Biochemist: The target is 2-phospho-L-lactate guanylyltransferase, possibly just one domain of it: MQATSYTYDPETRSGSVLLDDGTPVEFDAAAFDAGGLRLLRPGQRVRIETEGAGGSLRITLVTLQTL

The binder is an antibody Fv, numbered sequentially along each chain, and it starts as: VH: EVQLVESGGGVVQPGRSLRLSCAASEFTFSDYHMHWVRQAPGKGLEWVALIRKDGDLKYYADSVKGRFTISRDNSKNTLYLQMNSLRAEDTAVYYCARDNRDDPYSGYYMDVWGQGTTVTVSS VL: EIVMTQSPAFMSATPGDKVNISCKASQDVQPDVNWYQQKPGEAAIFIIQEASKLGPGISPRFSGSGYGTDFTLTINNIESEDAAYYFCLQTFFTSGTFGGGTKVEIK

Modelled complex:
Amino acid sequence: MQATSYTYDPETRSGSVLLDDGTPVEFDAAAFDAGGLRLLRPGQRVRIETEGAGGSLRITLVTLQTL
Amino acid sequence: EVQLVESGGGVVQPGRSLRLSCAASEFTFSDYHMHWVRQAPGKGLEWVALIRKDGDLKYYADSVKGRFTISRDNSKNTLYLQMNSLRAEDTAVYYCARDNRDDPYSGYYMDVWGQGTTVTVSS
Amino acid sequence: EIVMTQSPAFMSATPGDKVNISCKASQDVQPDVNWYQQKPGEAAIFIIQEASKLGPGISPRFSGSGYGTDFTLTINNIESEDAAYYFCLQTFFTSGTFGGGTKVEIK
Repeated sequence: MQATSYTYDPETRSGSVLLDDGTPVEFDAAAFDAGGLRLLRPGQRVRIETEGAGGSLRITLVTLQTL
Repeated sequence: EVQLVESGGGVVQPGRSLRLSCAASEFTFSDYHMHWVRQAPGKGLEWVALIRKDGDLKYYADSVKGRFTISRDNSKNTLYLQMNSLRAEDTAVYYCARDNRDDPYSGYYMDVWGQGTTVTVSS
Repeated sequence: EIVMTQSPAFMSATPGDKVNISCKASQDVQPDVNWYQQKPGEAAIFIIQEASKLGPGISPRFSGSGYGTDFTLTINNIESEDAAYYFCLQTFFTSGTFGGGTKVEIK
């Protein structure tokens, strides 16, 4: 699933992304660290992996959009 | 004034283990992330590993992943590199380096390096 | 896996010359490239951060540029003490990658 980086805190290694419909979804350090990036800049296109749906949607991985 | 001093290098046979130490002085060691960087004879620099300041996260180069373990003891101002299953290609001078990140978006700003310790892996 | 390719591998320069060293990443690393100087028998010295930010205490004769995949270290008015190996380092991923290095000789 693709998204756009919205916020990122380098001290906590957590932040949020915007889904393509504009919905903000938060991610924690575990999801970010799993992706292998050192940091995330606002506006960057990312690939996310998720669990759940709707209001319970949870990001489990944030990394580069592959290719 | 700020100093990093590596030790524990030597000559070992392939398949053996060696533990490197890096003693830090004249700065607050626990405030800094730390790196190991190596340089094979006549070759360029190769980044090996990073440990964050509180020891909660460790990152490794693919060439050493699963064989090397970076660790630190902040109470002793000491960084370690445990090197297992050593190979001939691990032969290098090993440097420890301090990561001085003043800007949270800066990375791998290795401002202080040790003098290096030599590891030779040969039959 | 990311590859950082430096060119040239070797160059000879005359004092006062302007020297350019190239570093090319095999994939987009944004501005996340640092530069290091290493004289023979010594540990490396940090010179450039984030493609273009000069390190503290580093001569303004050094400058850097680039974004994405193509990066350049420039040494203006080169001096004899600038004879060294120069390495780029990508810092975009948590696992850093050095380039192969460029040896600069003077005279």

Where do they meet?

Structural biologist: Mainly at the target loop from G36 to R41, which mixes leucines with arginines. Light CDR-L3 hydrogen-bonds to its backbone, CDR-L1 meets target R38 and R41, and the heavy chain reaches target P10, R13, R38 and L39. All structures and outcomes here are computed, with no experiment behind them.

Biochemist: What does light T94L do in CDR-L3?

Structural biologist: Predicted binding is about the same. Leucine keeps the backbone hydrogen bond with target G36 and adds packing against G36 and L37, to no evident benefit. The starting sequence remains the working design.

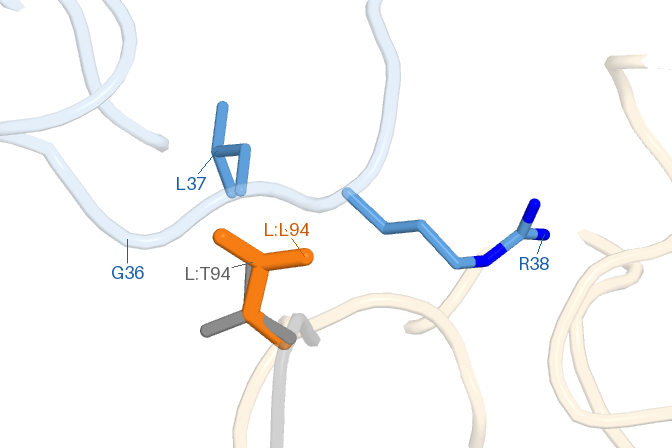
Light T94L beside target G36, L37 and R38, with the old side chain gray, the new one orange and target residues blue. Dashes in these pictures mark polar contacts in a single prediction; a bond that most other predictions lack is treated as absent in the text.

Biochemist: And light Q30D, in CDR-L1?

Structural biologist: This mutant is less likely to bind, by the model. Glutamine hydrogen-bonds to target R41, and although aspartate seems a natural partner for arginine, the mutant cannot be placed reliably. Glutamine stays.

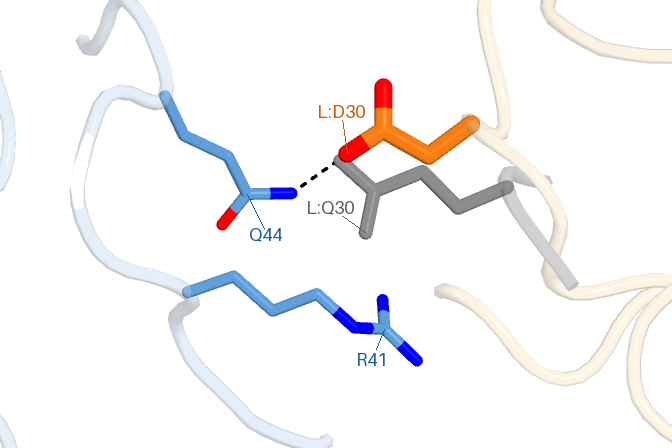
Light Q30D with target R41 and Q44.

Biochemist: What about heavy Y108I, in CDR-H3?

Structural biologist: It is inferior by the score and is dropped. Tyrosine lies against target R38, and a flat ring may suit arginine better than a branched chain does, but the mutant's pose is too uncertain to tell.

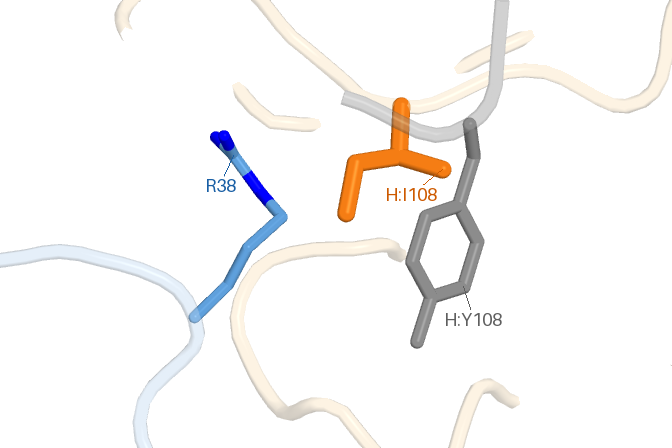
Heavy Y108I with target R38.

Biochemist: Suppose we combine heavy G107L + light D32H + light F92D + light F93L.

Structural biologist: Predicted binding is weaker, with no dependable pose, so none is kept. The edits remove the light D32 carboxylate that pairs with target R38 and R41, and the rings covering target L37. They also add bulk in CDR-H3 near target R38. The blame cannot be assigned to any one.

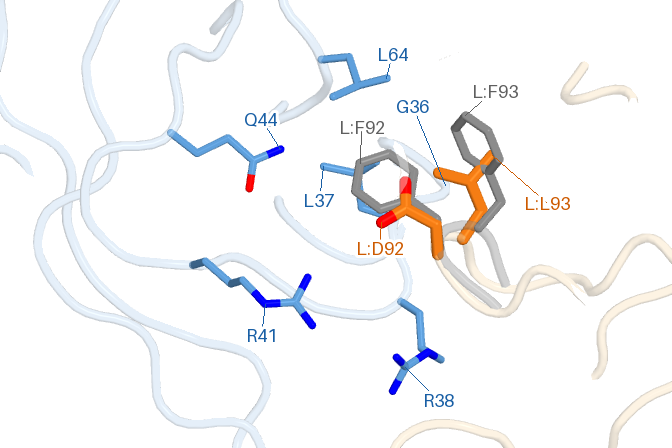
Light F93L and F92D laid onto the earlier design's pose, with target G36, L37, R38, R41, Q44 and L64.

Biochemist: How does heavy D99E fare in CDR-H3?

Structural biologist: It is superior by the score and becomes the working design. Aspartate has no consistent target contact, whereas glutamate, one carbon longer, forms a salt bridge with target R38. That arginine trades its bonds to light D32, light T91 and heavy Y105 for this bridge and packing with heavy L50. Heavy K53 also pairs with target E11. The extra reach probably drives the gain.

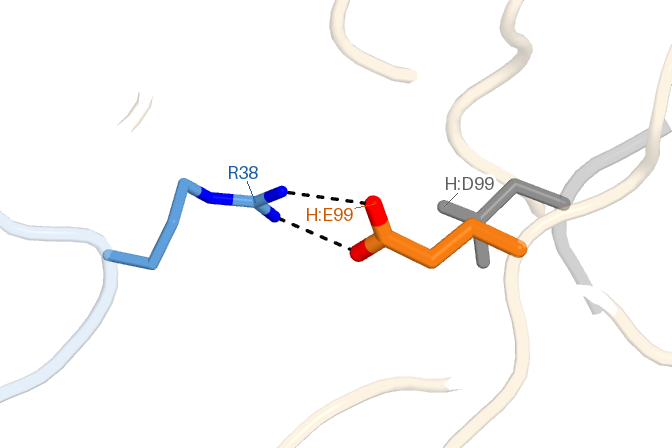
Heavy D99E with target R38.

Biochemist: Does light T91S matter in CDR-L3?

Structural biologist: The score is essentially level, so threonine stays. Either residue only grazes target R38, and a new hydrogen bond from light Q30 to target Q44 brings no clear advantage.

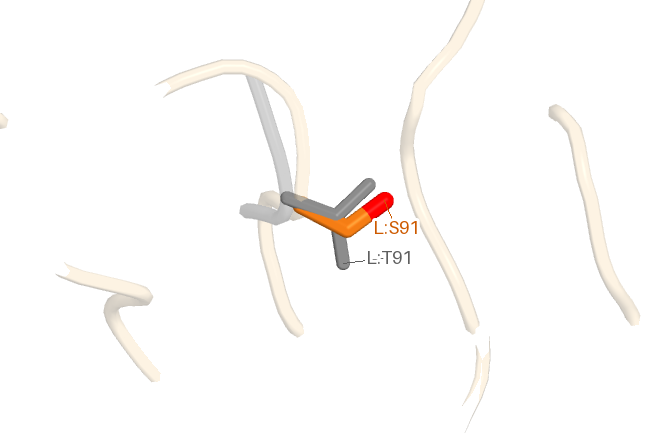
Light T91S, with no target residue near enough to draw.

Biochemist: And heavy R52T, in CDR-H2?

Structural biologist: Predicted binding hardly moves. Arginine sits near the like charges of target R13 and R38, while threonine makes no lasting contact. Any repulsion apparently costs little, and arginine remains.

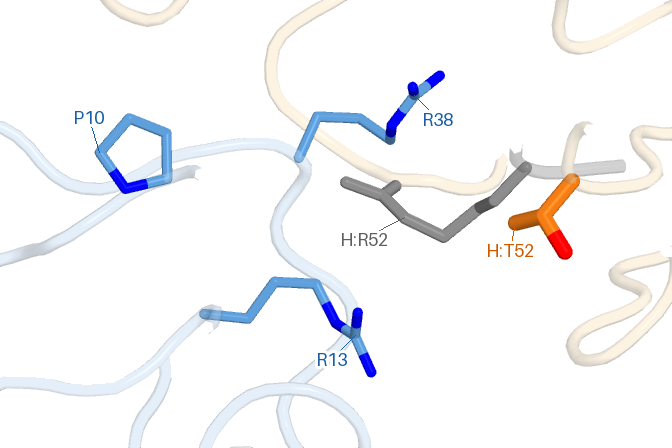
Heavy R52T with target P10, R13 and R38.

Biochemist: What happens with light T94V?

Structural biologist: It is about as likely to bind, by the model, and is not adopted. Valine, shaped like threonine, preserves the backbone bond to target G36 and the packing against G36 and R38, though heavy K53 loses its bridge to target E11.

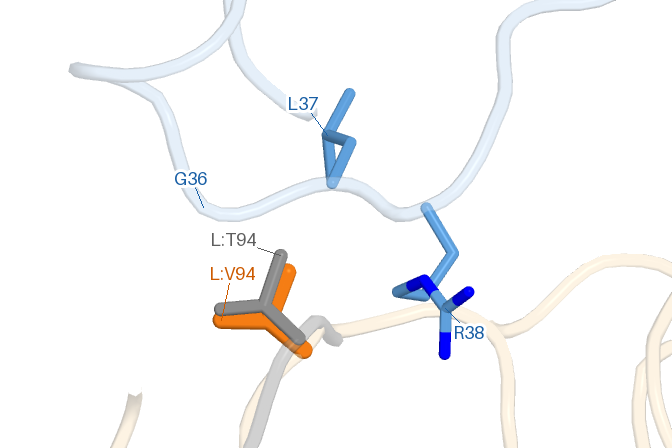
Light T94V with target G36, L37 and R38.

Biochemist: And light T94Q?

Structural biologist: Predicted binding is far stronger, making this the working design. Glutamine retains threonine's contacts, rests against target L37 and hydrogen-bonds to the backbone of target D33, in a helix. Light Q30 also bonds to target Q44. Length combined with a polar tip seems to supply what leucine and valine cannot.

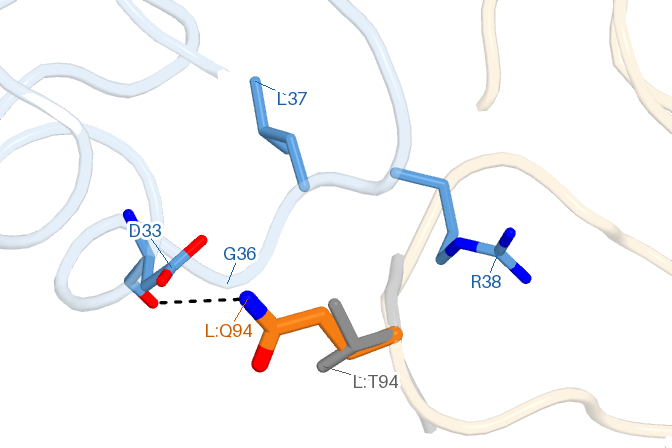
Light T94Q with target D33, G36, L37 and R38.

Biochemist: What does heavy P104K do in CDR-H3?

Structural biologist: The mutant is more likely to bind, by the model, and is carried forward. Both residues lean on target P10, and heavy Y105 loses a hydrogen bond to the backbone of target Y8, so the contacts leave the gain unexplained.

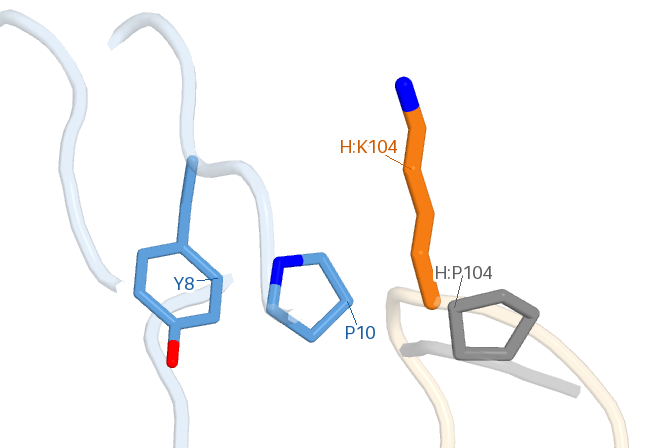
Heavy P104K with target Y8 and P10.

Biochemist: How about light Q94V on this background?

Structural biologist: It is inferior by the score, so glutamine stays. Valine holds the backbone bond with target G36 but loses the bond to D33, and light F93 parts from target L67. This supports a role for glutamine's amide.

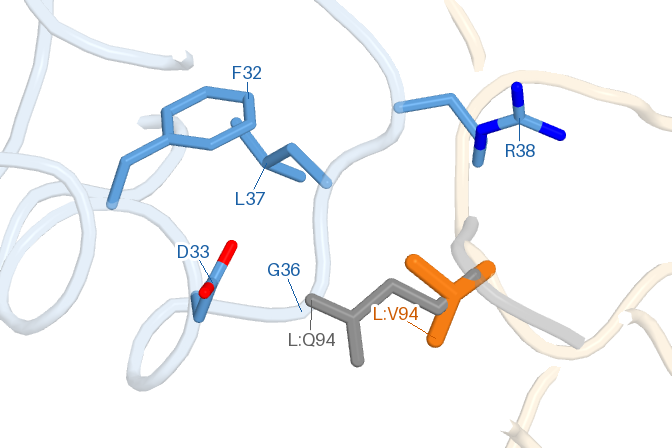
Light Q94V with target F32, D33, G36, L37 and R38.

Biochemist: And light F92L, in the same loop?

Structural biologist: Predicted binding is much the same. Leucine covers target L37 and L64 as phenylalanine does and keeps the backbone bond with R38, suggesting that a ring is optional here. The working design keeps phenylalanine.

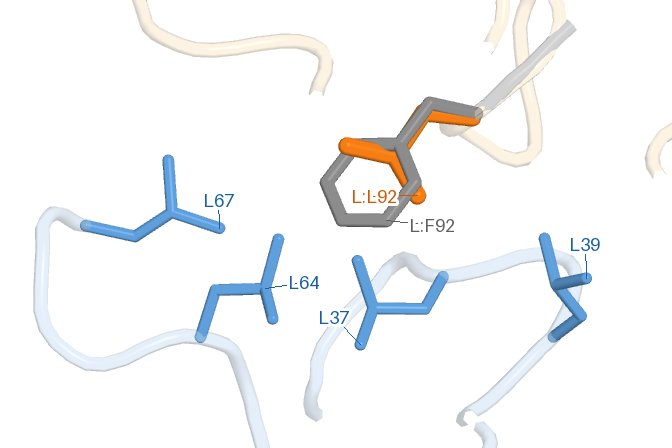
Light F92L with target L37, L39, L64 and L67.

Biochemist: What comes of heavy N100I + heavy R101K + light P31I + light G96N?

Structural biologist: Together they are superior by the score, and all enter the working design. In CDR-L3, light N96 hydrogen-bonds to target R38, which glycine does not engage. Heavy K101 lacks its predecessor's close approach to that like charge. Heavy position 100 stays out of contact, and light I31 lies against target R41 as proline does. Heavy Y105 also regains its bond to target Y8. Better surroundings for target R38 may explain the gain, but no edit is isolated.

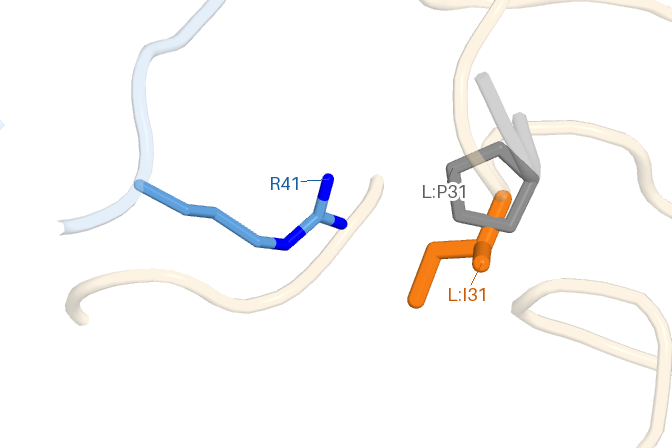
Light P31I with target R41.

Biochemist: Then what about light N96D?

Structural biologist: By the model, it is less likely to bind. Despite its complementary charge, aspartate loses the hydrogen bond to target R38 and finds no stable partner, while heavy R52 now lies near that arginine. The neutral amide seems to fit better and is retained.

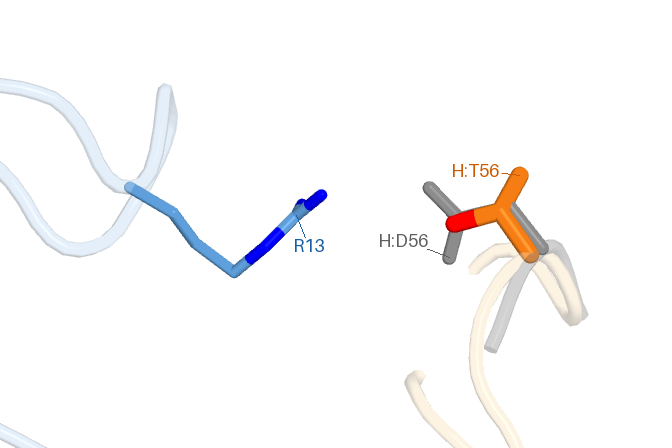
Light N96D with target R38.

Biochemist: How does heavy D56T fare in CDR-H2?

Structural biologist: The score barely shifts, and aspartate stays. A salt bridge to target R13 disappears, perhaps offset by a new hydrogen bond from heavy R52 to the backbone of target E11.

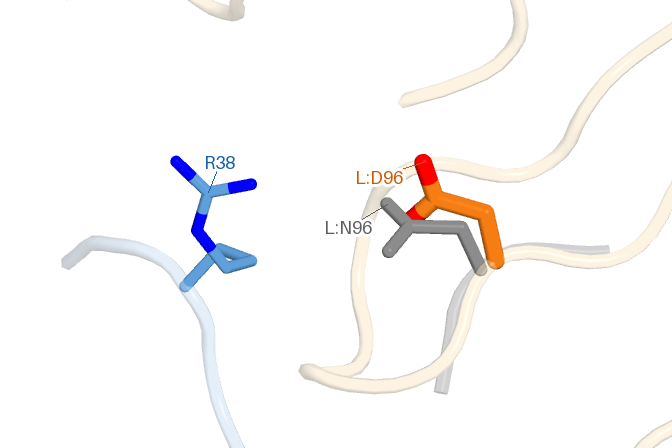
Heavy D56T with target R13.

Biochemist: And next door, heavy L57T?

Structural biologist: Predicted binding is similar, so leucine remains. Packing against target R13 gives way to a hydrogen bond, heavy D56 loses its bridge to that arginine, and heavy Y59 bonds to target D33. It looks like an even trade.

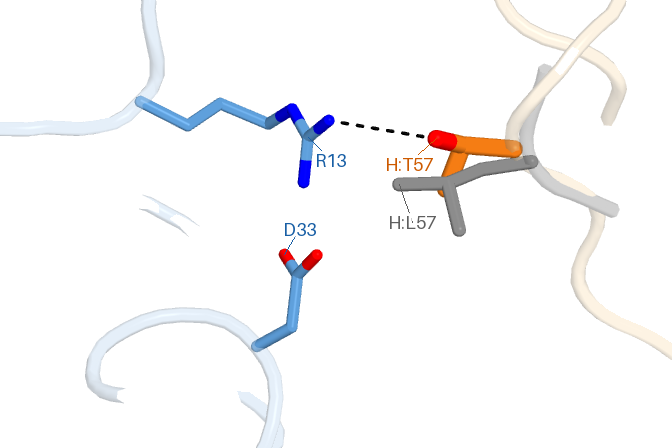
Heavy L57T with target R13 and D33.

Biochemist: What does light F93L do in CDR-L3?

Structural biologist: Predicted binding is far weaker, and the edit is rejected. Phenylalanine sits against target L37 and L67, which leucine merely brushes. Light D28 also loses its contact with target L64, and light Q30 its bond to target Q44. The larger ring is probably needed to span this hydrophobic patch.

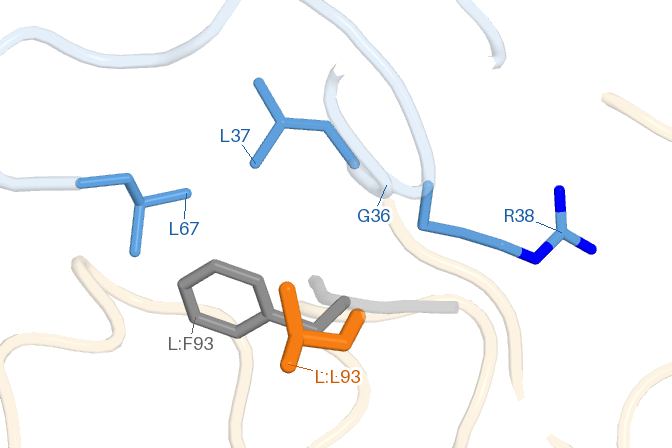
Light F93L with target G36, L37, R38 and L67.

Biochemist: And heavy R52W + heavy Y105D + light Q30F + light N96D?

Structural biologist: That mutant is far inferior by the score and is set aside. Heavy D105 loses tyrosine's hold on target Y8, R41 and P42. Light F30 exchanges target Q44 and L64 for R41, and heavy W52 lies against target R13 and R38 but gives up a bond to the P10 backbone. Light D96 does form a salt bridge with target R38 here, apparently too little to compensate. The individual costs cannot be separated.

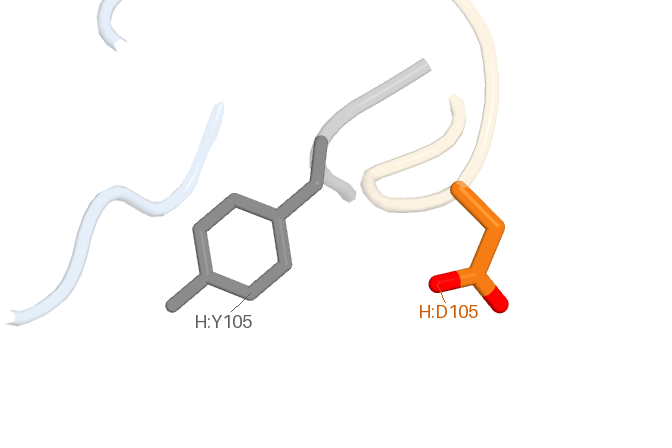
Heavy Y105D, with the old binder laid onto the new pose and no target residue near enough to draw.

Biochemist: Which design is best overall?

Structural biologist: The one carrying heavy D99E + N100I + R101K + P104K and light P31I + T94Q + G96N. Its interface is confidently modelled, and its predicted binding is far stronger than at the start: VH: EVQLVESGGGVVQPGRSLRLSCAASEFTFSDYHMHWVRQAPGKGLEWVALIRKDGDLKYYADSVKGRFTISRDNSKNTLYLQMNSLRAEDTAVYYCAREIKDDKYSGYYMDVWGQGTTVTVSS VL: EIVMTQSPAFMSATPGDKVNISCKASQDVQIDVNWYQQKPGEAAIFIIQEASKLGPGISPRFSGSGYGTDFTLTINNIESEDAAYYFCLQTFFQSNTFGGGTKVEIK

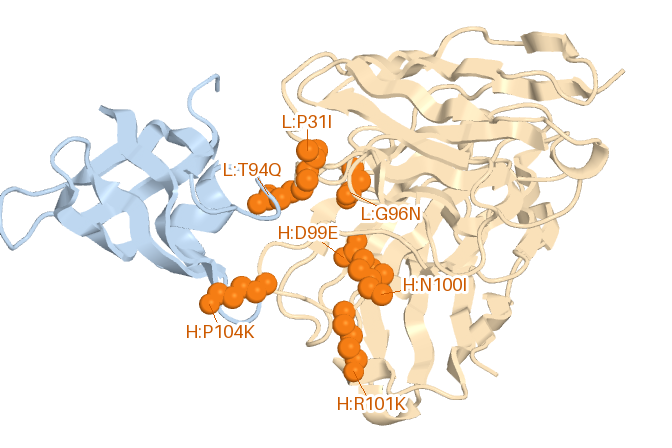
The whole final complex, with the target pale blue, the binder pale orange and side chains that differ from the start as orange spheres.

Biochemist: So what does this target want from a binder?

Structural biologist: The predictions favor a CDR-L3 that bonds to the backbone of target G36 and R38 and covers the nearby leucines. That means a large ring at light 93, phenylalanine or leucine at light 92, and glutamine at light 94 to reach the backbone of target D33. Around target R38, they favor glutamate at heavy 99, tyrosine at heavy 108 and a neutral amide at light 96. Target R41 is met by acidic light D32 and E50 and by heavy Y105, though none is edited alone. Lysine at heavy 104 helps for unclear reasons, while CDR-H2 tolerates single threonine swaps near target R13.

They argue against leucine at light 93, isoleucine at heavy 108, and adding acids simply because arginines are close. Aspartate at light 30 or 96 weakens predicted binding, so a charge seems to help only when its reach and position fit.